Changing a nanobody's grip on a bacterial DUF5615 protein, round by round

Target, a DUF5615 domain-containing protein from Bacteria (possibly one domain of it): MFNHKIPALYLNENIPIRLVHILSLDGIEAVHTVEAGNRGVTDQFQLEYAVDRGCILVTHNRRDFRQLHAEWMQEGRSHYGILVMSHDEPENLAERIRRFFKDIYPTLTPPFCESPPA
Starting binder, a nanobody of 124 residues: QVKLEESGGGLVQAGGSLRLSCAASERDDDFVVMAWFRQAPGAEREFVAVIFNAIGATYYADSVKGRFTISRDNAKVTVYLQMNNLKREDTAVYFCAVFQLREGGPKILVIQYWGQGTQVTVSS

This is the structural model for those sequences.
């Protein structure tokens, strides 16, 4: 159970699709790139898609999305967040996402935090 | 690229102490949040402690306040968990986590790293 609203997640194509179901059991809404019909499009398009839907983008691709983030900041563009994770089994990824949103996310600066610290 | 390695776990009698360490494989000035979590057999993984690297602020789970202390070295590449007055209920695998943050106005990039865990066993 989370003490705050969890933003919906947009899972990049290399994230295991089974994670969508596992996250739903925790009350975390997610859409995968395959389900959105966005397989094979550019990382830029994926981030734009996530922004259009108010989603946090989740990816394994640290290098490409760190670069894309830097480019967007230089261009004055914005997004709702990018969560970069190492590869792992879907159950472990779900646990790490759950721990992040329950225990760490509320302590971060906006825009991730909707409520003041308790 | 960054790998976390926990150490310092082991078997200890109730009332004893252990010091856990978590070393990052590389120095990274962007490590903003460093944390410890634990998972007992059959239980959900739970938060233990966090340190905010820049300001040194710390927060603890209620179950460990006054007994555990999180700290970091001057290079901010190693985080420690000093565990005193250990109880049987502290038996768990302890995991280190590090969060790198990149901010730009209302947007944030979060890169998270997790260690493989180190076992702590407290005997009666």
């Amino acid at each position: 159970m989370f003490n705050h609203k969890i933003p919906a997640l947009y899972l990049n194509e290399n994230i295991p699709i089974r994670l969508v179901h596992i996250l739903s059991l925790d009350g975390i809404e997610a859409v995968h790139t395959v389900e959105a019909g966005n397989r094979g499009v550019t990382d830029q398009f994926q981030l734009e898609y996530a922004v259009d839907r108010g989603c946090i983008l989740v990816t394994h691709n640290r290098r490409d999305f760190r670069q894309l983030h830097a480019e967007w900041m230089q261009e004055g563009r914005s997004h709702y967040g990018i969560l970069v994770m190492s590869h792992d089994e879907p159950e472990n990824l779900a646990e790490r996402i759950r721990r992040f949103f329950k225990d760490i996310y509320p302590t971060l600066t906006p825009p991730f935090c909707e409520s003041p610290p308790a | 690229q960054v790998k976390l390695e926990e150490s310092g776990g082991g078997l200890v009698q109730a009332g004893g102490s252990l010091r856990l360490s978590c070393a990052a494989s590389e120095r990274d000035d962007d490590f903003v949040v460093m944390a410890w979590f634990r998972q007992a057999p059959g239980a959900e993984r739970e938060f233990v402690a966090v340190i905010f690297n820049a300001i040194g602020a710390t927060y603890y789970a209620d179950s460990v306040k006054g007994r555990f202390t999180i700290s970091r070295d001057n290079a901010k590449v190693t985080v420690y968990l000093q565990m005193n007055n250990l109880k049987r209920e502290d038996t768990a695998v302890y995991f280190c986590a590090v969060f790198q943050l990149r901010e730009g106005g209302p947007k944030i990039l979060v890169i998270q790293y997790w260690g493989q865990g180190t076992q702590v066993t407290v005997s009666s």

The site on the target joins three pieces. One helix offers Arg62, Phe65, Arg66, His69 and Met73; a strand runs from Ile82 to Met85; a second helix carries Glu95, Arg96, Arg99, Phe100, Asp103, Ile104, Thr107 and Leu108. The surface is therefore a mix of greasy patches and positive charge, with open strand backbone between the helices. Residue numbers simply count along each chain as shown, not by an antibody scheme.

Structures and outcomes alike are computed, not measured: each effect on binding is a prediction, made by scoring modelled interfaces. Each round alters the parent sequence, meaning the best design so far.

Round 1 makes two changes to the starting binder: valine 32 to tyrosine in CDR1, and glutamine 112 to aspartate in CDR3. The starting binder has no pose the model trusts, so the old contacts cannot be described. Is this pair of changes favourable or unfavourable for binding?

Result: Favourable, by a large predicted margin, and the pair enters the parent sequence. Asp112 now forms a salt bridge with target Arg96, pairs backbone to backbone with Val84 and packs against Met85. Tyr32 makes no lasting contact with the target. The opposite charges of Asp112 and Arg96 probably help, though the two changes were not tested apart.

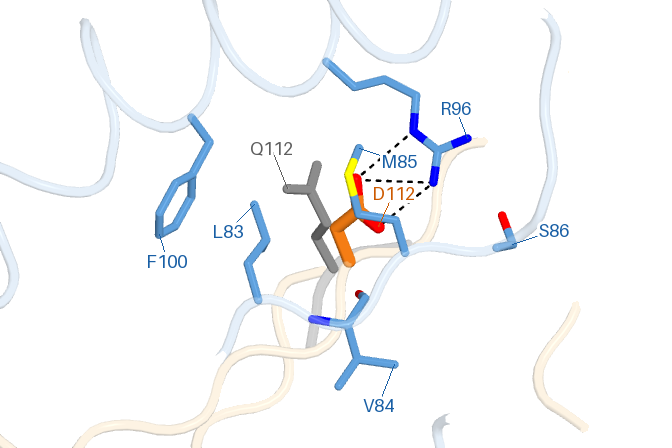
Glutamine 112 to aspartate, with the old side chain in gray, the new one in orange and target residues Leu83, Val84, Met85, Ser86, Arg96 and Phe100 in blue. In every panel, a dashed line is a polar contact in that particular model; only those that persist from model to model count as bonds in the text.

Round 2 pairs proline 106 to glycine with isoleucine 111 to lysine, both in CDR3. In the parent, Pro106 only grazes target His79 and Glu114, while Ile111 packs against Arg62, Arg66 and Val84. What consequence does the double change have for binding to the target?

Result: Binding is predicted to become much weaker, and the parent stays. The model no longer places the binder with any confidence, so there are no new contacts to read. Lysine 111 would bring positive charge towards Arg62 and Arg66, a likely source of repulsion, but the share owed to glycine 106 is unknown.

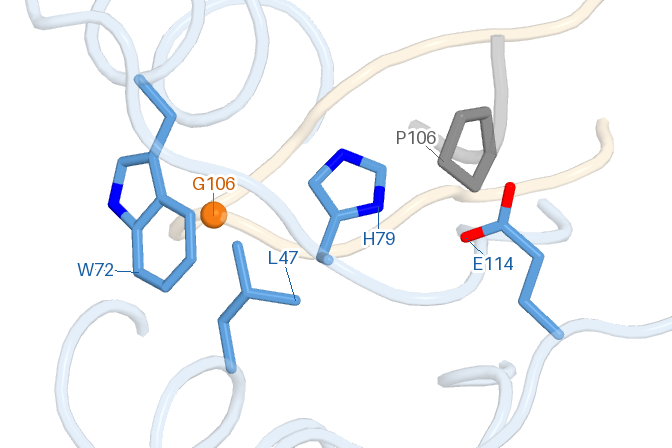
Proline 106 to glycine, with the variant laid onto the earlier design's pose and target residues Leu47, Trp72, His79 and Glu114 drawn.

Round 3 changes phenylalanine 99 to glycine, at the start of CDR3. The phenylalanine packs against Phe100 and Ile104 on the target's second helix. Does the glycine variant hold on to the target more tightly?

Result: Seemingly not; its predicted grip loosens greatly, and the parent is kept. No trustworthy pose remains. Glycine has no side chain to fill the greasy spot beside Phe100 and Ile104, which may be why.

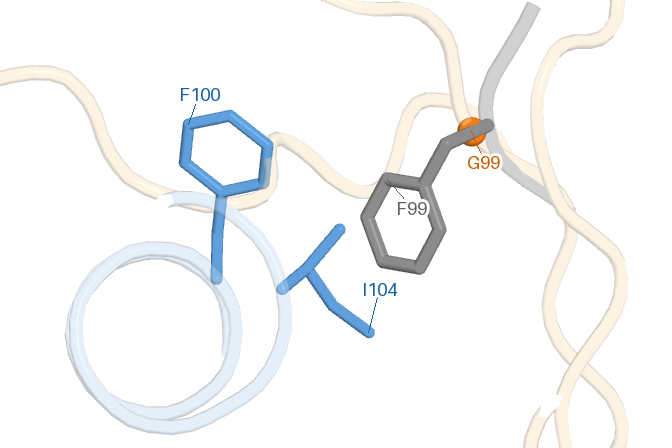
Phenylalanine 99 to glycine, with the variant laid onto the earlier design's pose and target residues Phe100 and Ile104 drawn.

Round 4 changes arginine 102 to aspartate, in the middle of CDR3. The arginine sits close to target Arg66, positive charge facing positive charge. Is the change favourable or unfavourable for binding?

Result: Favourable, with a large predicted gain, so Asp102 joins the parent sequence. It forms a salt bridge with Arg66 and packs against His69. Replacing a like charge with an opposite one is the likely reason.

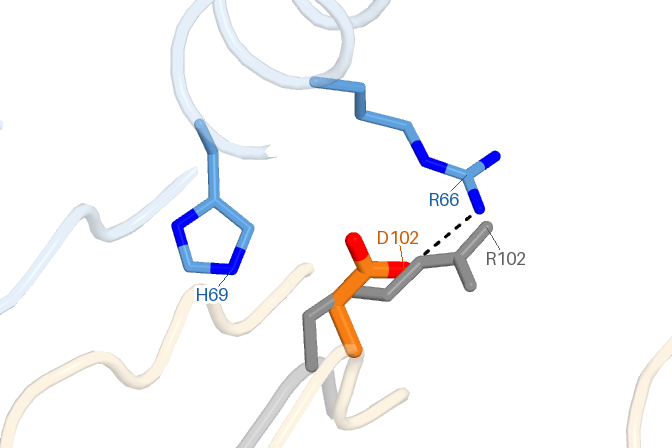
Arginine 102 to aspartate, with target residues Arg66 and His69 drawn.

Round 5 changes aspartate 102 to glutamate, which keeps the charge and lengthens the side chain. The aspartate holds the salt bridge with Arg66 and touches His69. What consequence does the extra length have for binding?

Result: None to speak of; predicted binding is about the same, and the parent keeps its aspartate. Glu102 retains the salt bridge, packs on Arg66, and its backbone hydrogen-bonds to His69. Elsewhere, binder Lys107 now packs on target His79. The shared negative charge probably explains the similar result.

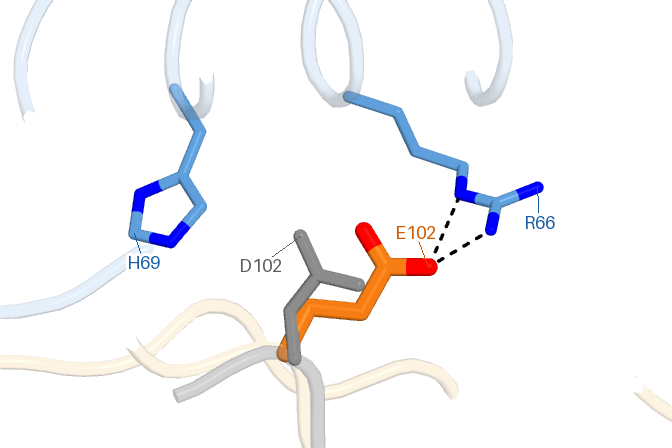
Aspartate 102 to glutamate, with target residues Arg66 and His69 drawn.

Round 6 changes leucine 109 and isoleucine 111 to tyrosine together. Both lie in the part of CDR3 that runs along the target's strand. Leu109 packs on Arg66, His69, Ile82 and Val84; Ile111 packs on Arg62, Arg66 and Val84. Does the double-tyrosine variant hold on to the target more tightly?

Result: Seemingly not; the predicted grip is far looser, and the parent stays. Yet the contacts look richer. The side chain of Tyr109 hydrogen-bonds to the backbone of Arg62 and Arg66 and also reaches Phe65, while Tyr111 bonds to and packs on Arg62 but loses Arg66 and Val84. Binder Ile55, Lys107 and Ile108 gain contacts with Glu114, His79 and Tyr105. These contacts do not explain the drop, nor show which tyrosine matters more.

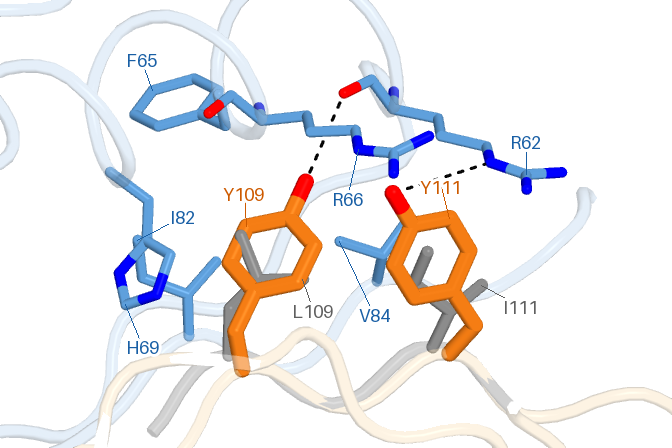
Leucine 109 and isoleucine 111 to tyrosine, with target residues Arg62, Phe65, Arg66, His69, Ile82 and Val84 drawn.

Round 7 changes leucine 101 to isoleucine in CDR3. The leucine packs against target Leu108. Is this favourable or unfavourable for binding?

Result: Neither; it looks neutral in the prediction, and the parent is unchanged. Ile101 still packs on Leu108. Binder Asp30 gains a salt bridge with Arg66, and Ile108 touches Leu108. The two side chains are alike in size and greasiness, which fits so small an effect.

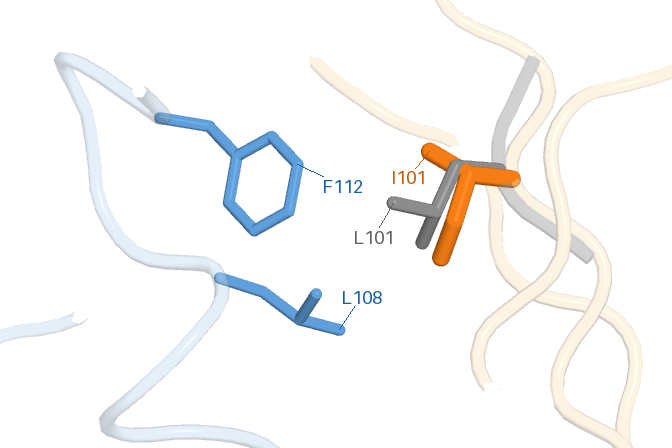
Leucine 101 to isoleucine, with target residues Leu108 and Phe112 drawn.

Round 8 changes lysine 107 to tryptophan, near the middle of CDR3. The lysine packs on target Met73 and Ser78. What consequence does the much larger ring have for binding?

Result: Binding is predicted to become much weaker, and the parent stays. The binder shifts on the target. Trp107 packs widely, on Ile56, Gly81, Ile82, Leu83, Phe100, Tyr105 and Leu108, and pairs with Ile82 through the backbone. In exchange, Asp102 loses its salt bridge with Arg66, though it hydrogen-bonds to His69, and Phe99 leaves Phe100. Phe37 leaves Arg99, while Pro106 gains Met73 and Ser78. The bulk of tryptophan probably forces the shift.

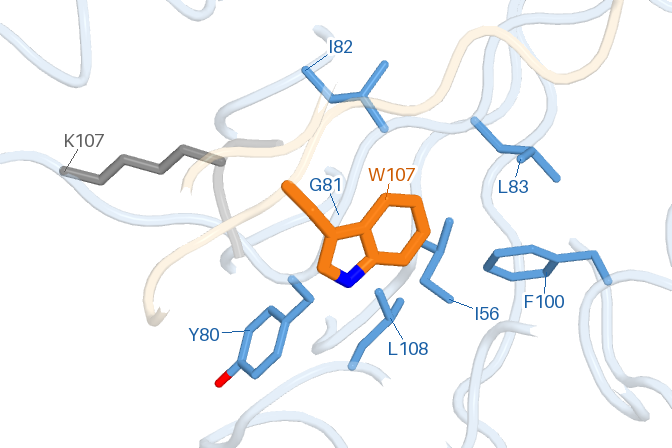
Lysine 107 to tryptophan, with the old binder laid onto the new pose and target residues Ile56, Tyr80, Gly81, Ile82, Leu83, Phe100 and Leu108 drawn.

Round 9 changes phenylalanine 52 to tyrosine in CDR2 and glycine 105 to asparagine in CDR3. Phe52 packs on target Thr107; Gly105 has no lasting contact. Does this variant hold on to the target more tightly?

Result: Seemingly not; its predicted grip stays similar, and the parent is kept. Tyr52 hydrogen-bonds to Thr107 and packs on it and Leu108, while Asn105 packs on His69. The pose moves: Gln100 and Asp102 pick up Arg62, but Leu101 loses Leu108, Asp102 loses its packing on His69, and Ile108 loses its backbone pairing with Ile82. Gains and losses may cancel.

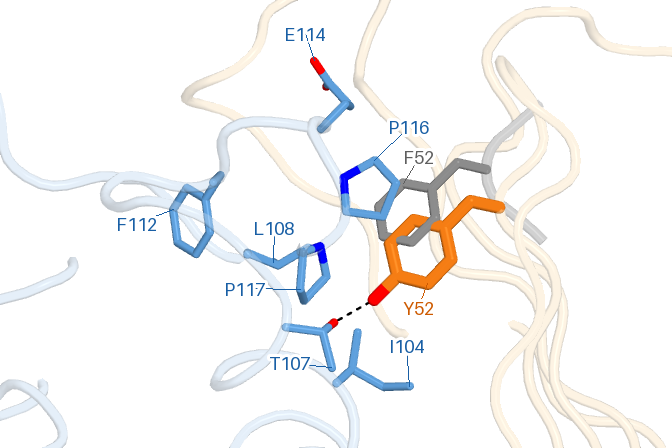
Phenylalanine 52 to tyrosine, with target residues Ile104, Thr107, Leu108, Phe112, Glu114, Pro116 and Pro117 drawn.

Round 10 returns to phenylalanine 99, now changed to leucine. The parent's ring packs on Phe100 and Ile104. Is a greasy but non-aromatic side chain favourable or unfavourable here?

Result: Unfavourable, with a large predicted loss, and phenylalanine stays in the parent. Leu99 keeps Ile104 but not Phe100. The pose shifts, and framework residues suffer: Phe37 leaves Asp103, and Arg45 loses both its packing on Arg99 and its backbone hydrogen bond to it. Leucine's smaller, ringless side chain probably fills the spot less well.

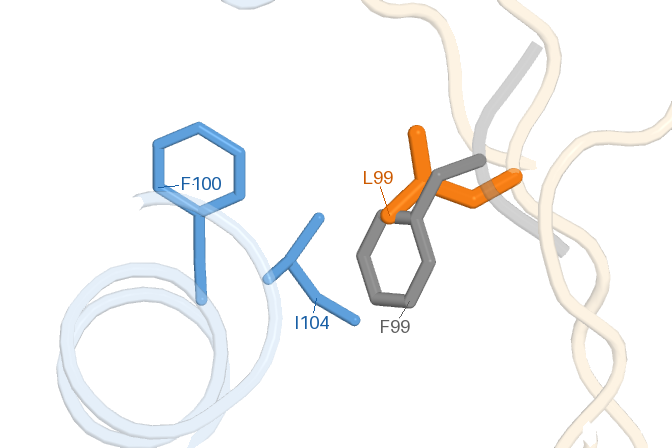
Phenylalanine 99 to leucine, with target residues Phe100 and Ile104 drawn.

Round 11 changes lysine 107 to serine. The lysine packs on Met73 and Ser78. What consequence does this smaller, uncharged side chain have for binding?

Result: Binding is predicted to become stronger, a plain gain, and Ser107 enters the parent sequence. It packs on Met73 and His79, and its side chain hydrogen-bonds to the backbone of His79. Asp30 gains a salt bridge with Arg66, while Asp102 no longer packs on His69. A small polar side chain seems to suit this spot.

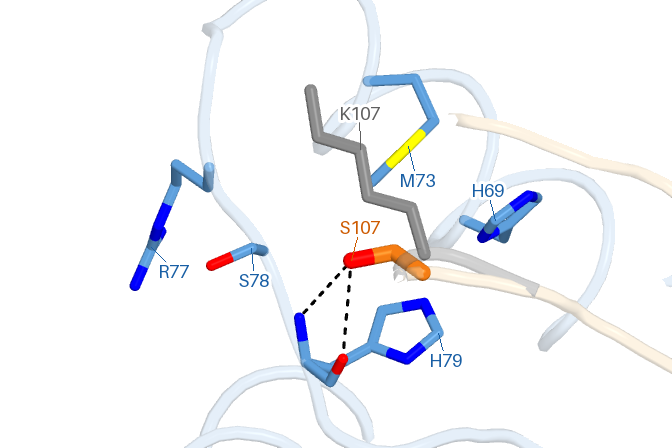
Lysine 107 to serine, with target residues His69, Met73, Arg77, Ser78 and His79 drawn.

Round 12 changes phenylalanine 99 to aspartate. The ring again packs on Phe100 and Ile104. Does the aspartate variant hold on to the target more tightly?

Result: Seemingly not; its predicted grip loosens greatly, and the parent stays. No reliable pose is left. A charged side chain is a poor match for the greasy surface of Phe100 and Ile104.

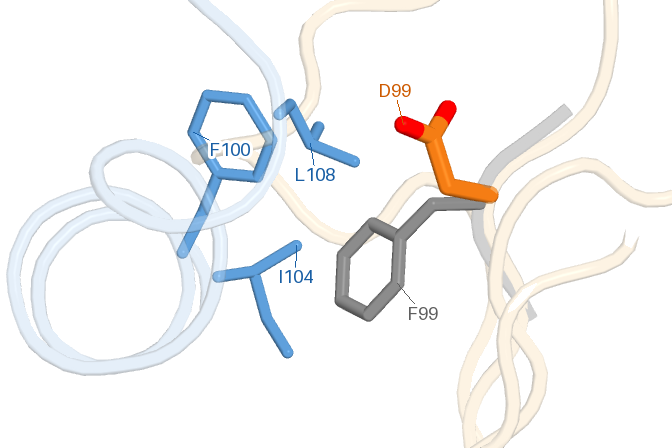
Phenylalanine 99 to aspartate, with the variant laid onto the earlier design's pose and target residues Phe100, Ile104 and Leu108 drawn.

Round 13 changes aspartates 102 and 112 to tryptophan together. Asp102 holds a salt bridge with Arg66, and its backbone hydrogen-bonds to His69. Asp112 holds a salt bridge with Arg96, pairs with Val84 through the backbone and packs on Met85. Is the double change favourable or unfavourable?

Result: Unfavourable, with a large predicted loss, and both aspartates remain. The tryptophans keep the backbone bonds and pack on Arg66, Met85, Arg96 and Phe100, but both salt bridges go. Asp30 also loses Arg66, Trp114 loses Arg99, and Arg45 comes close to the like-charged Arg96. Lost charge pairing is the likely cause, though the two positions cannot be separated.

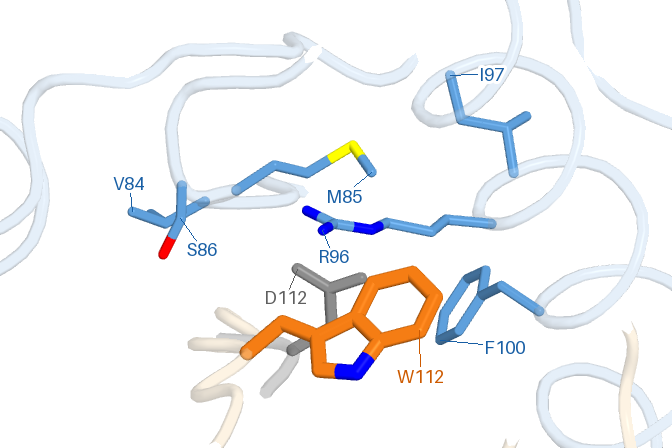
Aspartate 112 to tryptophan, with target residues Val84, Met85, Ser86, Arg96, Ile97 and Phe100 drawn.

Round 14 changes glycine 104 to valine in CDR3. The glycine makes only slight contact with target Met73. What consequence does the added side chain have for binding?

Result: None to speak of; predicted binding is about the same, and the parent keeps glycine. Val104 packs on Met73, and Asp102 packs on His69 again. The extra greasy contact is probably too small to count for much.

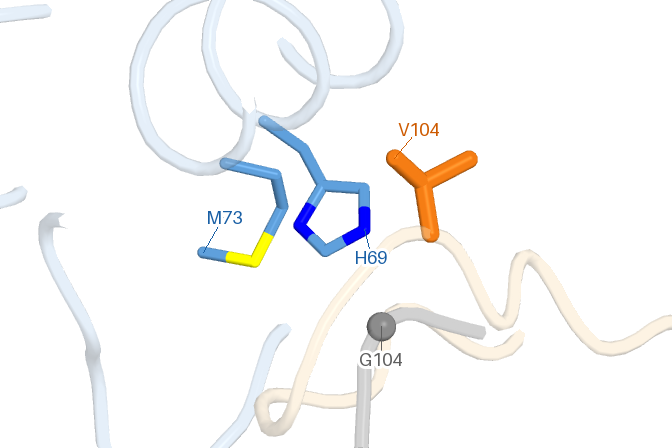
Glycine 104 to valine, with target residues His69 and Met73 drawn.

Round 15 changes valine 110 to leucine, where CDR3 lies along the target's strand. The valine pairs through its backbone with Ile82 and Val84, and packs on Leu83 and Phe100. Does the leucine variant hold on to the target more tightly?

Result: Seemingly not; its predicted grip stays similar, and valine is retained. Leu110 keeps the backbone pairing and Phe100, swapping Leu83 for Leu108. The pose shifts: Tyr32 gains Thr107 and Leu108, while Asp30 loses Arg66, Phe37 loses Ile104 and Phe99 loses Phe100. These exchanges may balance out.

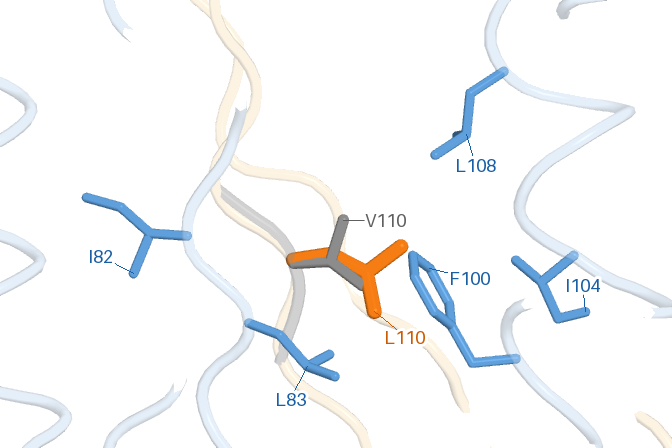
Valine 110 to leucine, with target residues Ile82, Leu83, Phe100, Ile104 and Leu108 drawn.

The best design overall is the parent left after round 11. It differs from the start by tyrosine 32, aspartate 102, serine 107 and aspartate 112, and it is predicted to bind far better than the start, through a confidently modelled interface.

Final binder: QVKLEESGGGLVQAGGSLRLSCAASERDDDFYVMAWFRQAPGAEREFVAVIFNAIGATYYADSVKGRFTISRDNAKVTVYLQMNNLKREDTAVYFCAVFQLDEGGPSILVIDYWGQGTQVTVSS

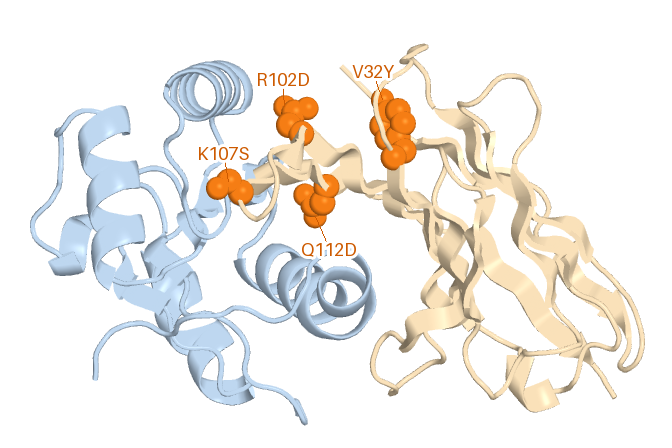
The whole final complex, with the target in pale blue, the binder in pale orange and the side chains that differ from the start as orange spheres.

What does this target want from a binder? The predictions favor a CDR3 that lies along the strand, with Ile108, Val110 and Asp112 pairing with the backbone of Ile82 and Val84. Between them, Leu109 and Ile111 pack greasy side chains against the strand and the first helix. Changing both to tyrosine is predicted to cost a great deal, as is lysine at 111 combined with glycine at 106, though neither test isolates one position.

Position 99 gives the clearest lesson: it needs phenylalanine, since glycine, leucine and aspartate are each predicted to be much worse. Position 102 wants a negative charge facing Arg66; aspartate and glutamate look equivalent, and arginine is much worse. Aspartate also appears to suit position 112, facing Arg96, although it was only ever changed alongside another residue. Position 107 favors small, polar serine over lysine, and bulky tryptophan should be avoided.

Positions 101, 104 and 110 tolerate the modest greasy swaps tried. Around CDR3, Phe37, Arg45, Phe47 and Trp114 of the framework brace the second helix, and Phe52 touches Thr107. Above all, the predictions warn against placing positive charge near the target's arginines, and against judging a change by its number of contacts alone.